Changing an antibody Fv against a CHC2-type zinc finger protein

The target is a zinc finger CHC2-type domain-containing protein from Bacteroidales, possibly just one domain of it: MLKEIKSIPLATFLSQLGHEPTVRKGTRLWYKSPLRQEHTPSFKVETTLNCWYDFGLGKGGNIIDLAAEMYQSIDLRYLMRCIADM

The starting binder is an antibody Fv: VH: QVQLVQSGAEVKKPGASVKVSCRASGYIPKGLLISWVRQAPGQGLEWMGWIILNIGFTDYSQKLQGRVTMTTDTSTNTVYMELRTLQSDDTAVYYCARLNYLPYGLKPEENKAVWGQGTTVTVSS VL: DVVMTQSPLSLPVTLGQPASISCRSSQSVVDSNGYASLNWFQQGPGQSPRRLIYKTSIRESGVPDRFSGSGSGTDFTLKISRVEAEDVGVYYCMQRWMEIETFGGGTKVEIK

This is the structural model for those sequences.
């Protein structure tokens, strides 16, 4: 279950939440941060690692870590459910 | 506050590889971004890339893409920079550093730039 | 790629007099929110660099108030109001636009 959740592409997860990259370069995708209001993309995804980093916040991680920031929770079971229900 | 301690000096022959370590200690925030910067003798500072300690996310300068690999060991809070196919113009002091500015959620003293002590790499026949 | 150009390359100064170092970027490094990731570093002989200024004008903790930074868009300036002997060394600007770190070529400050 956890391994399956972590394998969901970040780009797919973000797209289902209404976020699309503004720049694509190879395996790198740039977004306007889904975690804060900004006009310049400072949130990056590395698709080969399936990880993200927000350079404005200095935070990053996997899909669980992203969900934790978005839903403001550390409850792993809850976060996995939020991700899976999409 | 984070401290950065680097491995010792290296002497290499052309064509070899070098792997320099940078160990983070003290207060280590999640998502610590470590830049690698080198300085050839008598020359300026040259950015090589960065790596995020707990994630392994990297970016490399276009000049060094293909020759440089950065990795992490989260069990020891250490990042590594490996430079392959060394030539004499790779002779430099190699620094790891925390240089990013975080405008949200950090006190000003926690945004202070931190440099490792530098690692001299000499490439000679 | 952003190219950072510093001037002058060498700056002989008299103790107690002001000094000014210029840094120009090949394109704007100011985002739509008005923030520039423009830094100034000083490197003394045989030492690791240290940051003096970040976000164009904010002094790093522990940096004397004789150092000030200013600028916008593509043109940035570091000023030393009264040069002291300890200010010798090489000064570098650095930008972090699109998370790529680019240094200027350096300005060597020396006492004449």
């Amino acid at each position: 279950m956890l391994k399956e959740i972590k394998s969901i592409p970040l780009a797919t997860f973000l797209s289902q939440l209404g976020h699309e990259p503004t720049v694509r370069k190879g395996t790198r995708l740039w977004y306007k941060s889904p975690l804060r209001q900004e006009h310049t993309p400072s949130f990056k995804v590395e698709t080969t690692l399936n990880c993200w980093y927000d350079f404005g916040l200095g935070k990053g991680g996997n899909i669980i870590d992203l969900a934790a920031e978005m839903y403001q929770s550390i409850d792993l079971r809850y976060l996995m459910r939020c991700i899976a229900d999409m | 506050q984070v401290q950065l301690v680097q491995s010792g000096a290296e002497v290499k022959k052309p064509g070899a590889s070098v792997k320099v370590s940078c160990r983070a200690s003290g207060y280590i925030p999640k998502g610590l971004l470590i830049s690698w910067v080198r300085q050839a003798p008598g020359q300026g500072l040259e950015w090589m890339g960065w790596i995020i300690l707990n994630i392994g996310f990297t970016d490399y300068s276009q000049k060094l893409q293909g020759r440089v690999t950065m990795t992490t060991d989260t069990s020891t809070n250490t990042v590594y920079m490996e430079l392959r196919t060394l030539q004499s113009d790779d002779t430099a002091v190699y620094y790891c550093a925390r240089l990013n500015y975080l405008p949200y959620g950090l006190k000003p003293e926690e945004n202070k730039a931190v440099w490792g002590q530098g690692t001299t790499v000499t490439v000679s026949s | 790629d952003v190219v950072m150009t510093q001037s002058p390359l060498s700056l002989p100064v008299t103790l107690g007099q002001p000094a000014s170092i210029s840094c120009r970027s090949s394109q704007s490094v100011v985002d739509s929110n008005g923030y520039a990731s423009l830094n100034w570093f000083q490197q003394g002989p045989g030492q690791s660099p240290r940051r003096l200024i970040y976000k164009t004008s904010i002094r790093e903790s522990g940096v004397p108030d004789r150092f000030s930074g200013s600028g916008s868009g593509t043109d940035f300036t570091l000023k030393i109001s009264r040069v002291e002997a300890e200010d010798v060394g090489v000064y570098y600007c650095m930008q972090r636009w699109m998370e790529i770190e680019t240094f200027g070529g350096g300005t060597k400050v020396e006492i004449k």

The site spans several target strands, which display Arg28, Trp30, Lys44 and Tyr53, and neighbouring loops, which include Arg36 and Phe55. At the start, CDR-H2 lies against the strands around Tyr53, CDR-H3 meets the loops, and CDR-L3 reaches Trp30 and Phe55. Binder residues are marked VH or VL, and unmarked residues belong to the target. Numbering runs sequentially along each chain.

All structures and outcomes here are model predictions, and none has been tested experimentally. Each design is made from, and compared with, the best one so far, called the parent.

How do VH Phe57Met and VL Gly34Val together alter the interaction?

Result: The predicted interaction is greatly enhanced. In CDR-H2, VH Met57 keeps the old ring's contacts with Lys44, Glu46, Cys51, Trp52 and Tyr53 but lets go of Arg28 and Val45. In CDR-L1, VL Val34 rests against Ser42 and Phe55, where glycine had no lasting contact, and VL Glu99 gains salt bridges to Arg28 and Lys44. A flexible methionine may fit the strands better while valine fills a gap, but their effects cannot be separated. This design becomes the parent.

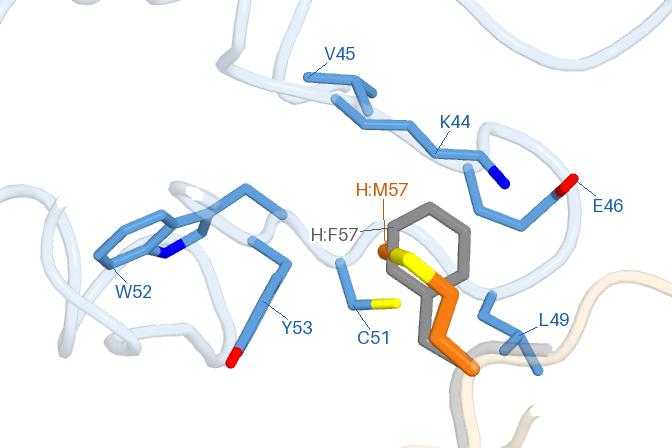
VH Phe57Met near Lys44, Glu46, Cys51, Trp52 and Tyr53, with the old side chain gray, the new one orange and target residues blue. Here and below, any dashes link polar atoms that lie close in one sampled model; the text follows the consensus of the predictions, so the two can differ.

How should a design with VH Leu33Met and VL Asp31Gly rank against the parent?

Result: About level in predicted binding. In CDR-H1, VH Met33 lies against Phe55 as leucine did, one hydrophobic side chain standing in for another. VL position 31 makes no persistent contact either way. The parent stays.

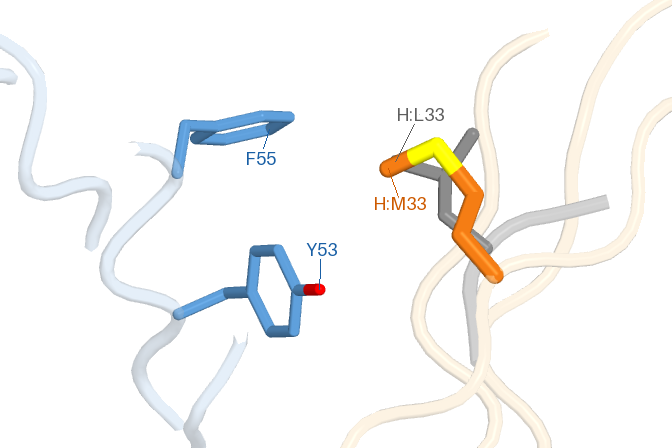
VH Leu33Met near Tyr53 and Phe55.

What does VH Ile55Thr do to affinity?

Result: It lowers the predicted affinity. This CDR-H2 isoleucine covers Tyr53, Gly60 and Gly61. The smaller, polar threonine touches Cys51 and Gly61 but leaves Tyr53 and Gly60. VH Asn54 gains a hydrogen bond to the Gly60 backbone, which apparently does not repay the lost hydrophobic cover.

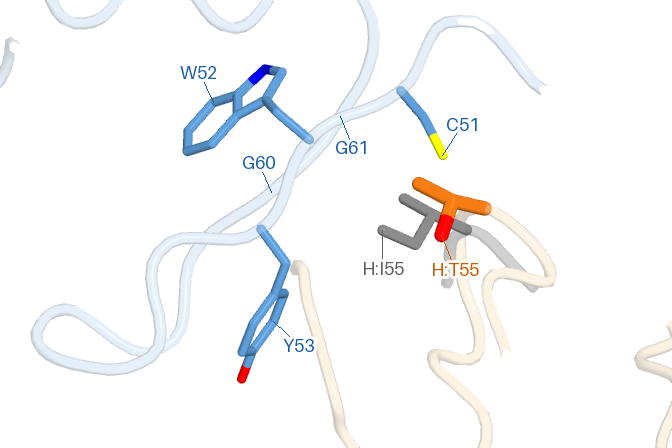
VH Ile55Thr near Cys51, Tyr53, Gly60 and Gly61.

Is there any binding benefit from VH Leu106Glu?

Result: Yes, a predicted benefit. The CDR-H3 leucine had no stable hold on the target, whereas glutamate lies along Lys59 and forms a salt bridge with it. Pairing these opposite charges probably helps, though other contacts shift too. VL Tyr35 gains a hydrogen bond to Glu38 and VL Met98 reaches Ser42 and Phe55, while VH Leu33 leaves Phe55 and VL Glu99 loses its bridge to Arg28. This design is the new parent.

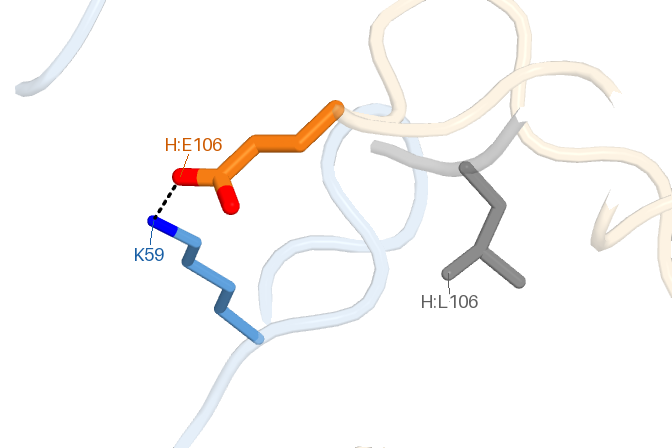
VH Leu106Glu beside Lys59, with the old binder laid onto the new pose.

How does VH Ile55Met alter the interaction?

Result: The modelled interaction is diminished. Methionine retains Cys51, Gly60 and Gly61 but loses Tyr53, as threonine did, and VL Met98 slips off Ser42 and Phe55. Being hydrophobic is apparently not enough here. Isoleucine's particular shape seems to be what keeps it against the tyrosine.

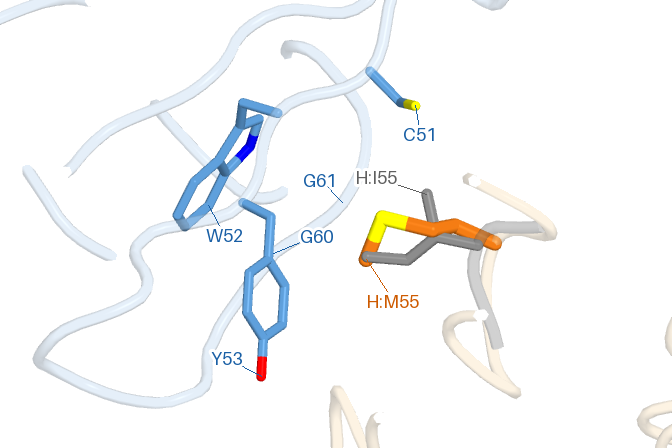
VH Ile55Met near Cys51, Tyr53, Gly60 and Gly61.

Where does a design with VH Gly105Gln and VL Tyr35His rank?

Result: Roughly level with the parent in predicted binding. VH position 105 only grazes Gly56 and Leu57 with either residue. In CDR-L1, VL Tyr35 hydrogen-bonds to Arg36, Glu38 and Ser42, while the shorter histidine rests on Thr40 and Ser42 and bonds to the Pro41 backbone. The new contacts may offset the old ones, and even the loss of the VH Glu106 salt bridge brings no net cost. Neither change is kept.

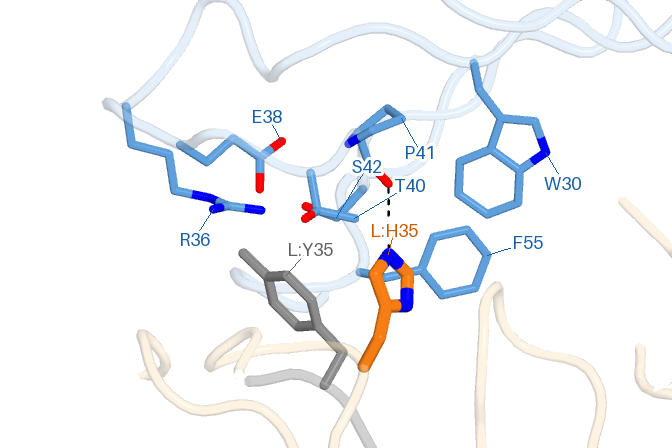
VL Tyr35His near Arg36, Glu38, Thr40, Pro41 and Ser42.

What do VH Pro103Asn and VL Met98Phe do to affinity?

Result: Predicted affinity falls. In CDR-H3, VH Asn103 replaces proline's packing on Gly56 with a backbone hydrogen bond, but VH Tyr104 loses its own bond to Gly56 and VH Glu106 loses its bridge to Lys59. In CDR-L3, the rigid VL Phe98 keeps Trp30 and adds Lys25 but gives up Ser42 and Phe55. Either change could be responsible.

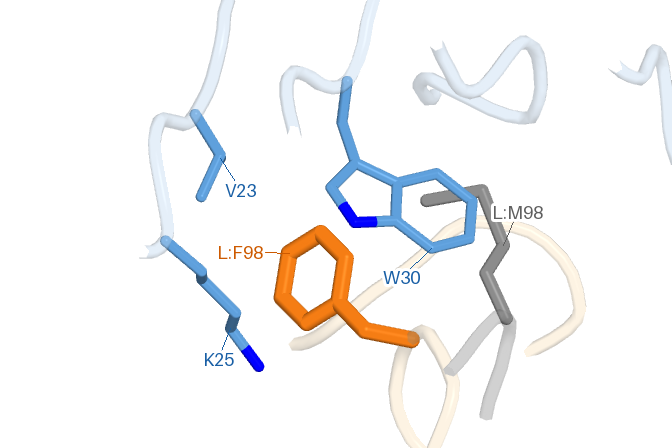
VL Met98Phe near Lys25 and Trp30, with the old binder laid onto the new pose.

Does VH Pro103Arg bring any binding benefit?

Result: None; it is a predicted liability. Arginine still touches Gly56 and bonds to it through a backbone NH that proline lacks. Yet VH Leu102 moves from Gly58 to Leu57, and the VH Tyr104 backbone bond and VH Glu106 salt bridge both go. This single change suggests that proline's constrained backbone positions the rest of CDR-H3.

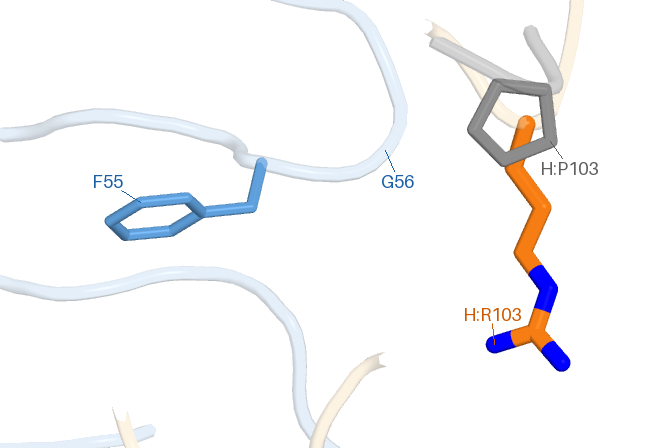
VH Pro103Arg near Phe55 and Gly56.

How does VL Glu99Asp alter the interaction?

Result: It leaves the predicted interaction essentially unaltered. The shorter CDR-L3 acid keeps Trp30 and adds Phe55 and a salt bridge to Lys44. Meanwhile, VH Met57 loses Lys44, and VL Met98 loses Ser42 and Phe55. The gains and losses seem to cancel, and glutamate stays.

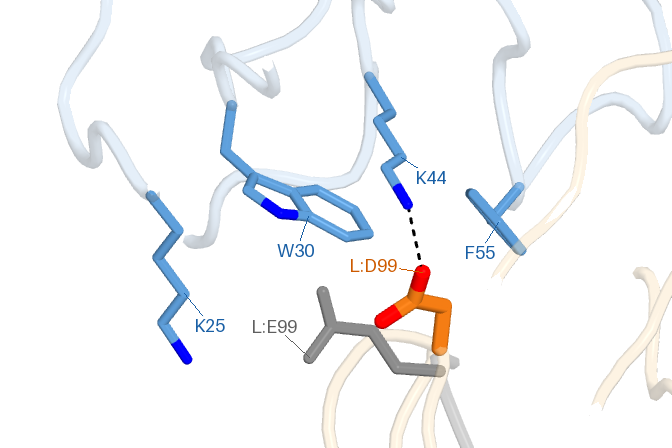
VL Glu99Asp near Trp30, Lys44 and Phe55.

How should VH Tyr101Gly rank against the parent?

Result: Below it in predicted binding. This CDR-H3 tyrosine only brushes Phe55, so glycine removes little direct contact. However, the VH Tyr104 backbone bond, the VH Glu106 salt bridge and the VL Tyr35 bond to Arg36 all disappear. The ring may support the binder's loops from within.

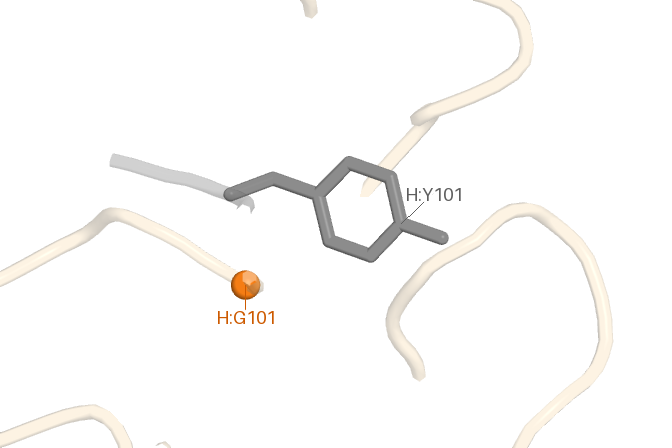
VH Tyr101Gly, with no target residue close enough to draw.

What do VH Pro103Thr and VL Tyr35Gly do to affinity?

Result: They reduce the computed affinity. VH Thr103 makes a backbone bond to Gly56, but VH Leu102 leaves Gly58 and VH Glu106 loses its salt bridge. VL Gly35 retains none of tyrosine's contacts. Both changes add flexibility, and the pair cannot show which costs more.

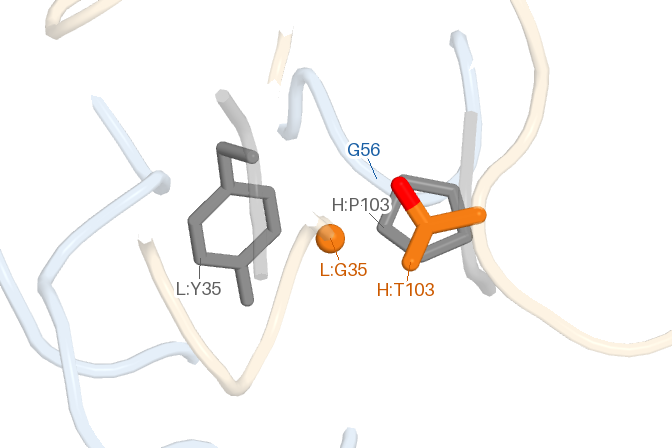
VL Tyr35Gly and VH Pro103Thr with Gly56, the old binder laid onto the new pose.

Is there any binding benefit from VL Tyr35Leu?

Result: No real benefit or harm is predicted. Leucine cannot make tyrosine's side-chain hydrogen bonds, but it settles against Trp30, Ser42 and Phe55. Hydrophobic packing can apparently replace the polar contacts here. The parent keeps its tyrosine.

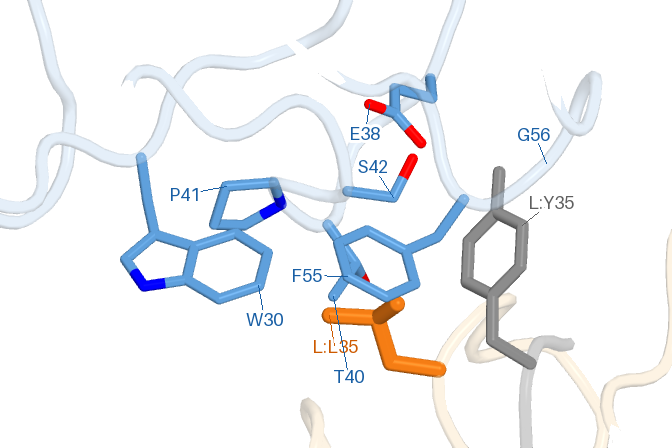
VL Tyr35Leu near Trp30, Glu38, Ser42 and Phe55.

How do VH Tyr101His and VH Pro103Leu alter the interaction?

Result: The predicted interaction weakens. VH His101 skims Phe55 much as tyrosine did, and VH Leu103 both touches Gly56 and bonds to its backbone. VH Tyr104 loses its hold on Gly56, and the bridge to Lys59 breaks. This resembles the earlier CDR-H3 disturbances, but neither change can be singled out.

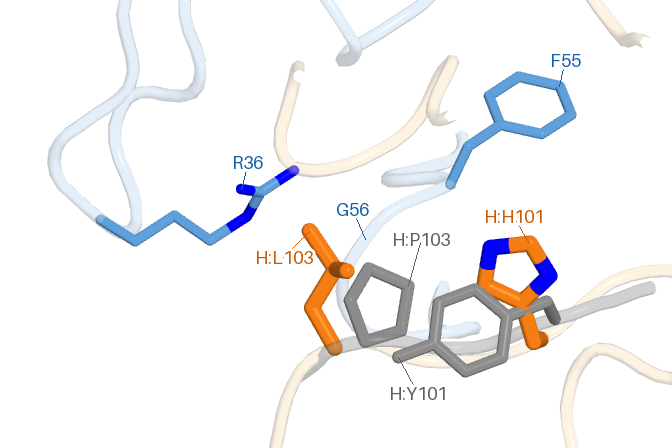
VH Pro103Leu and VH Tyr101His near Arg36, Phe55 and Gly56.

Where does a design with VH Met57Tyr and VL Tyr35Ile rank?

Result: Far below the parent in predicted binding. VH Tyr57 keeps most of methionine's partners but trades Trp52 for Leu49. VL Ile35 touches Ser42 and Phe55 without tyrosine's hydrogen bonds, and VL Met98 moves off those residues toward Lys25. Since leucine is tolerated at VL 35, the ring at VH 57 is a plausible suspect, but isoleucine branches differently and may share the cost.

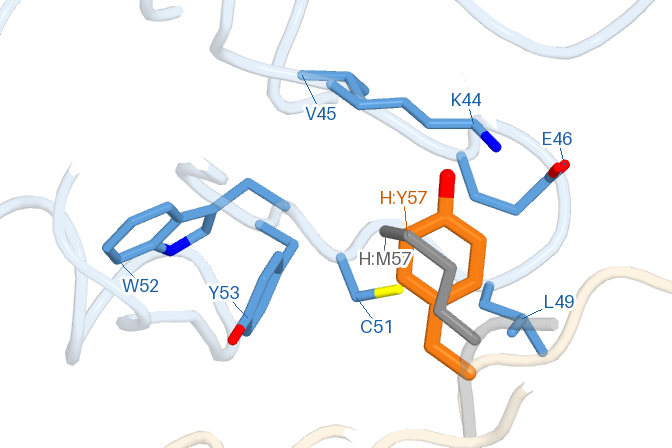
VH Met57Tyr near Lys44, Glu46, Leu49, Cys51, Trp52 and Tyr53.

What do VH Gly31Leu and VH Tyr104Gln do to affinity?

Result: Expected affinity drops. In CDR-H1, VH Leu31 packs against Tyr53, Lys59 and Gly60 but lacks glycine's backbone hydrogen bond to Tyr53, and VH Ile55 loses Cys51 and Gly61. VH Gln104 keeps none of tyrosine's contacts with Arg36, Gly56 and Leu57. Crowding by the leucine, loss of the broad ring, or both could explain the drop.

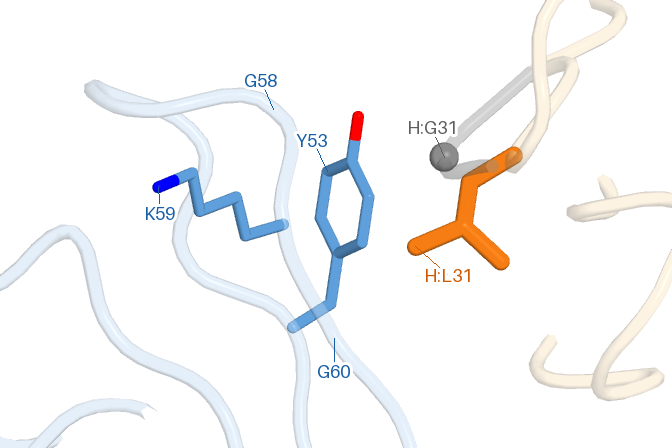
VH Gly31Leu near Tyr53, Gly58, Lys59 and Gly60.

Does VL Asn33Asp bring any binding benefit?

Result: Predicted binding is about the same. Neither side chain at this CDR-L1 position engages the target consistently, so the new charge has no partner there. VL Val34 regains Ser42 and Phe55, while VL Tyr35 loses Arg36, Glu38 and Gly56. The change is not kept.

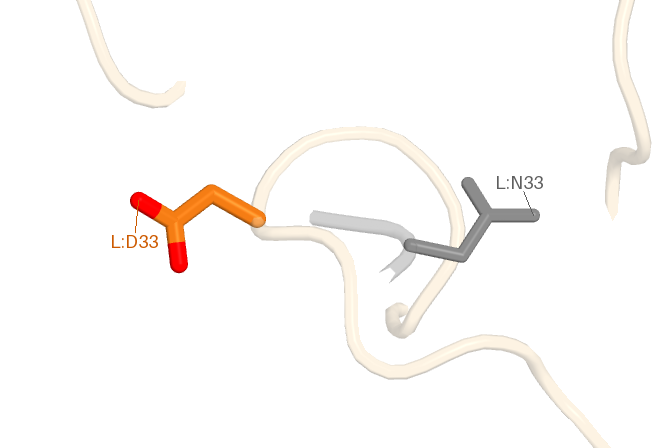
VL Asn33Asp, with the old binder laid onto the new pose and no target residue close enough to draw.

How does VH Tyr101Asn alter the interaction?

Result: The computed interaction is diminished. Asparagine has no lasting target contact, and the bonds to Gly56, Lys59 and Arg36 that glycine cost are lost again, despite a new salt bridge from VH Lys30 to Asp65. This strengthens the inference that the large ring supports its neighbours.

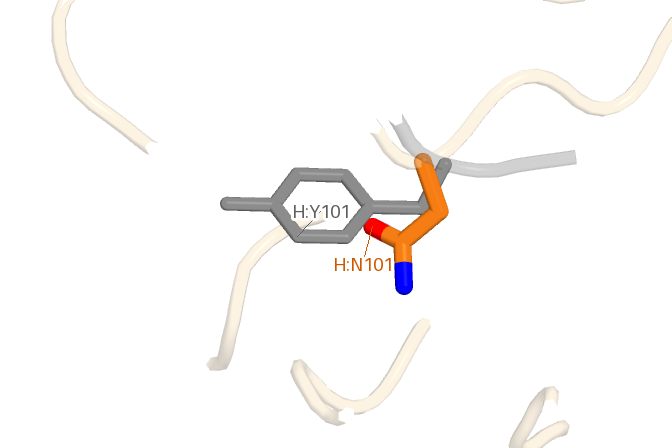
VH Tyr101Asn, with no target residue close enough to draw.

The best design overall carries VH Phe57Met, VL Gly34Val and VH Leu106Glu. Its predicted binding ranks far above that of the start, and its interface is modelled with confidence.

Its sequence is: VH: QVQLVQSGAEVKKPGASVKVSCRASGYIPKGLLISWVRQAPGQGLEWMGWIILNIGMTDYSQKLQGRVTMTTDTSTNTVYMELRTLQSDDTAVYYCARLNYLPYGEKPEENKAVWGQGTTVTVSS VL: DVVMTQSPLSLPVTLGQPASISCRSSQSVVDSNVYASLNWFQQGPGQSPRRLIYKTSIRESGVPDRFSGSGSGTDFTLKISRVEAEDVGVYYCMQRWMEIETFGGGTKVEIK

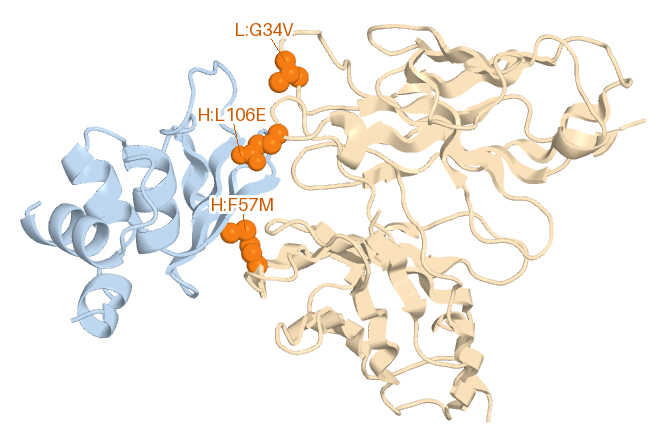
The whole final complex, with the target pale blue, the binder pale orange and side chains that differ from the start as orange spheres.

On this target, the predictions favor close hydrophobic cover around Tyr53, with isoleucine at VH 55 and methionine at VH 57. The methionine's gain comes jointly with VL Val34, which has no persistent contact in the final model. VH Gly31 bonds to Tyr53 through its backbone, VH Trp50 and VL Met98 cover Phe55, and VL Met98 also reaches Trp30. Acids suit the basic residues at the site, with VH Asp59 facing Arg28 and VH Glu106 facing Lys59.

Along the stretch from Gly56 to Lys59, the predictions favor a well-supported CDR-H3 that keeps VH Tyr101 and VH Pro103 and lays the ring of VH Tyr104 against Arg36, Gly56 and Leu57. There is more freedom in VL, where position 35 accepts tyrosine or leucine and position 99 accepts either acid.

The predictions argue against threonine or methionine at VH 55, small residues at VH 101, and giving up VH Pro103 for a new backbone hydrogen bond. Tyrosine at VH 57, leucine at VH 31, glutamine at VH 104, phenylalanine at VL 98, and glycine or isoleucine at VL 35 also call for caution, though each appears only alongside another change.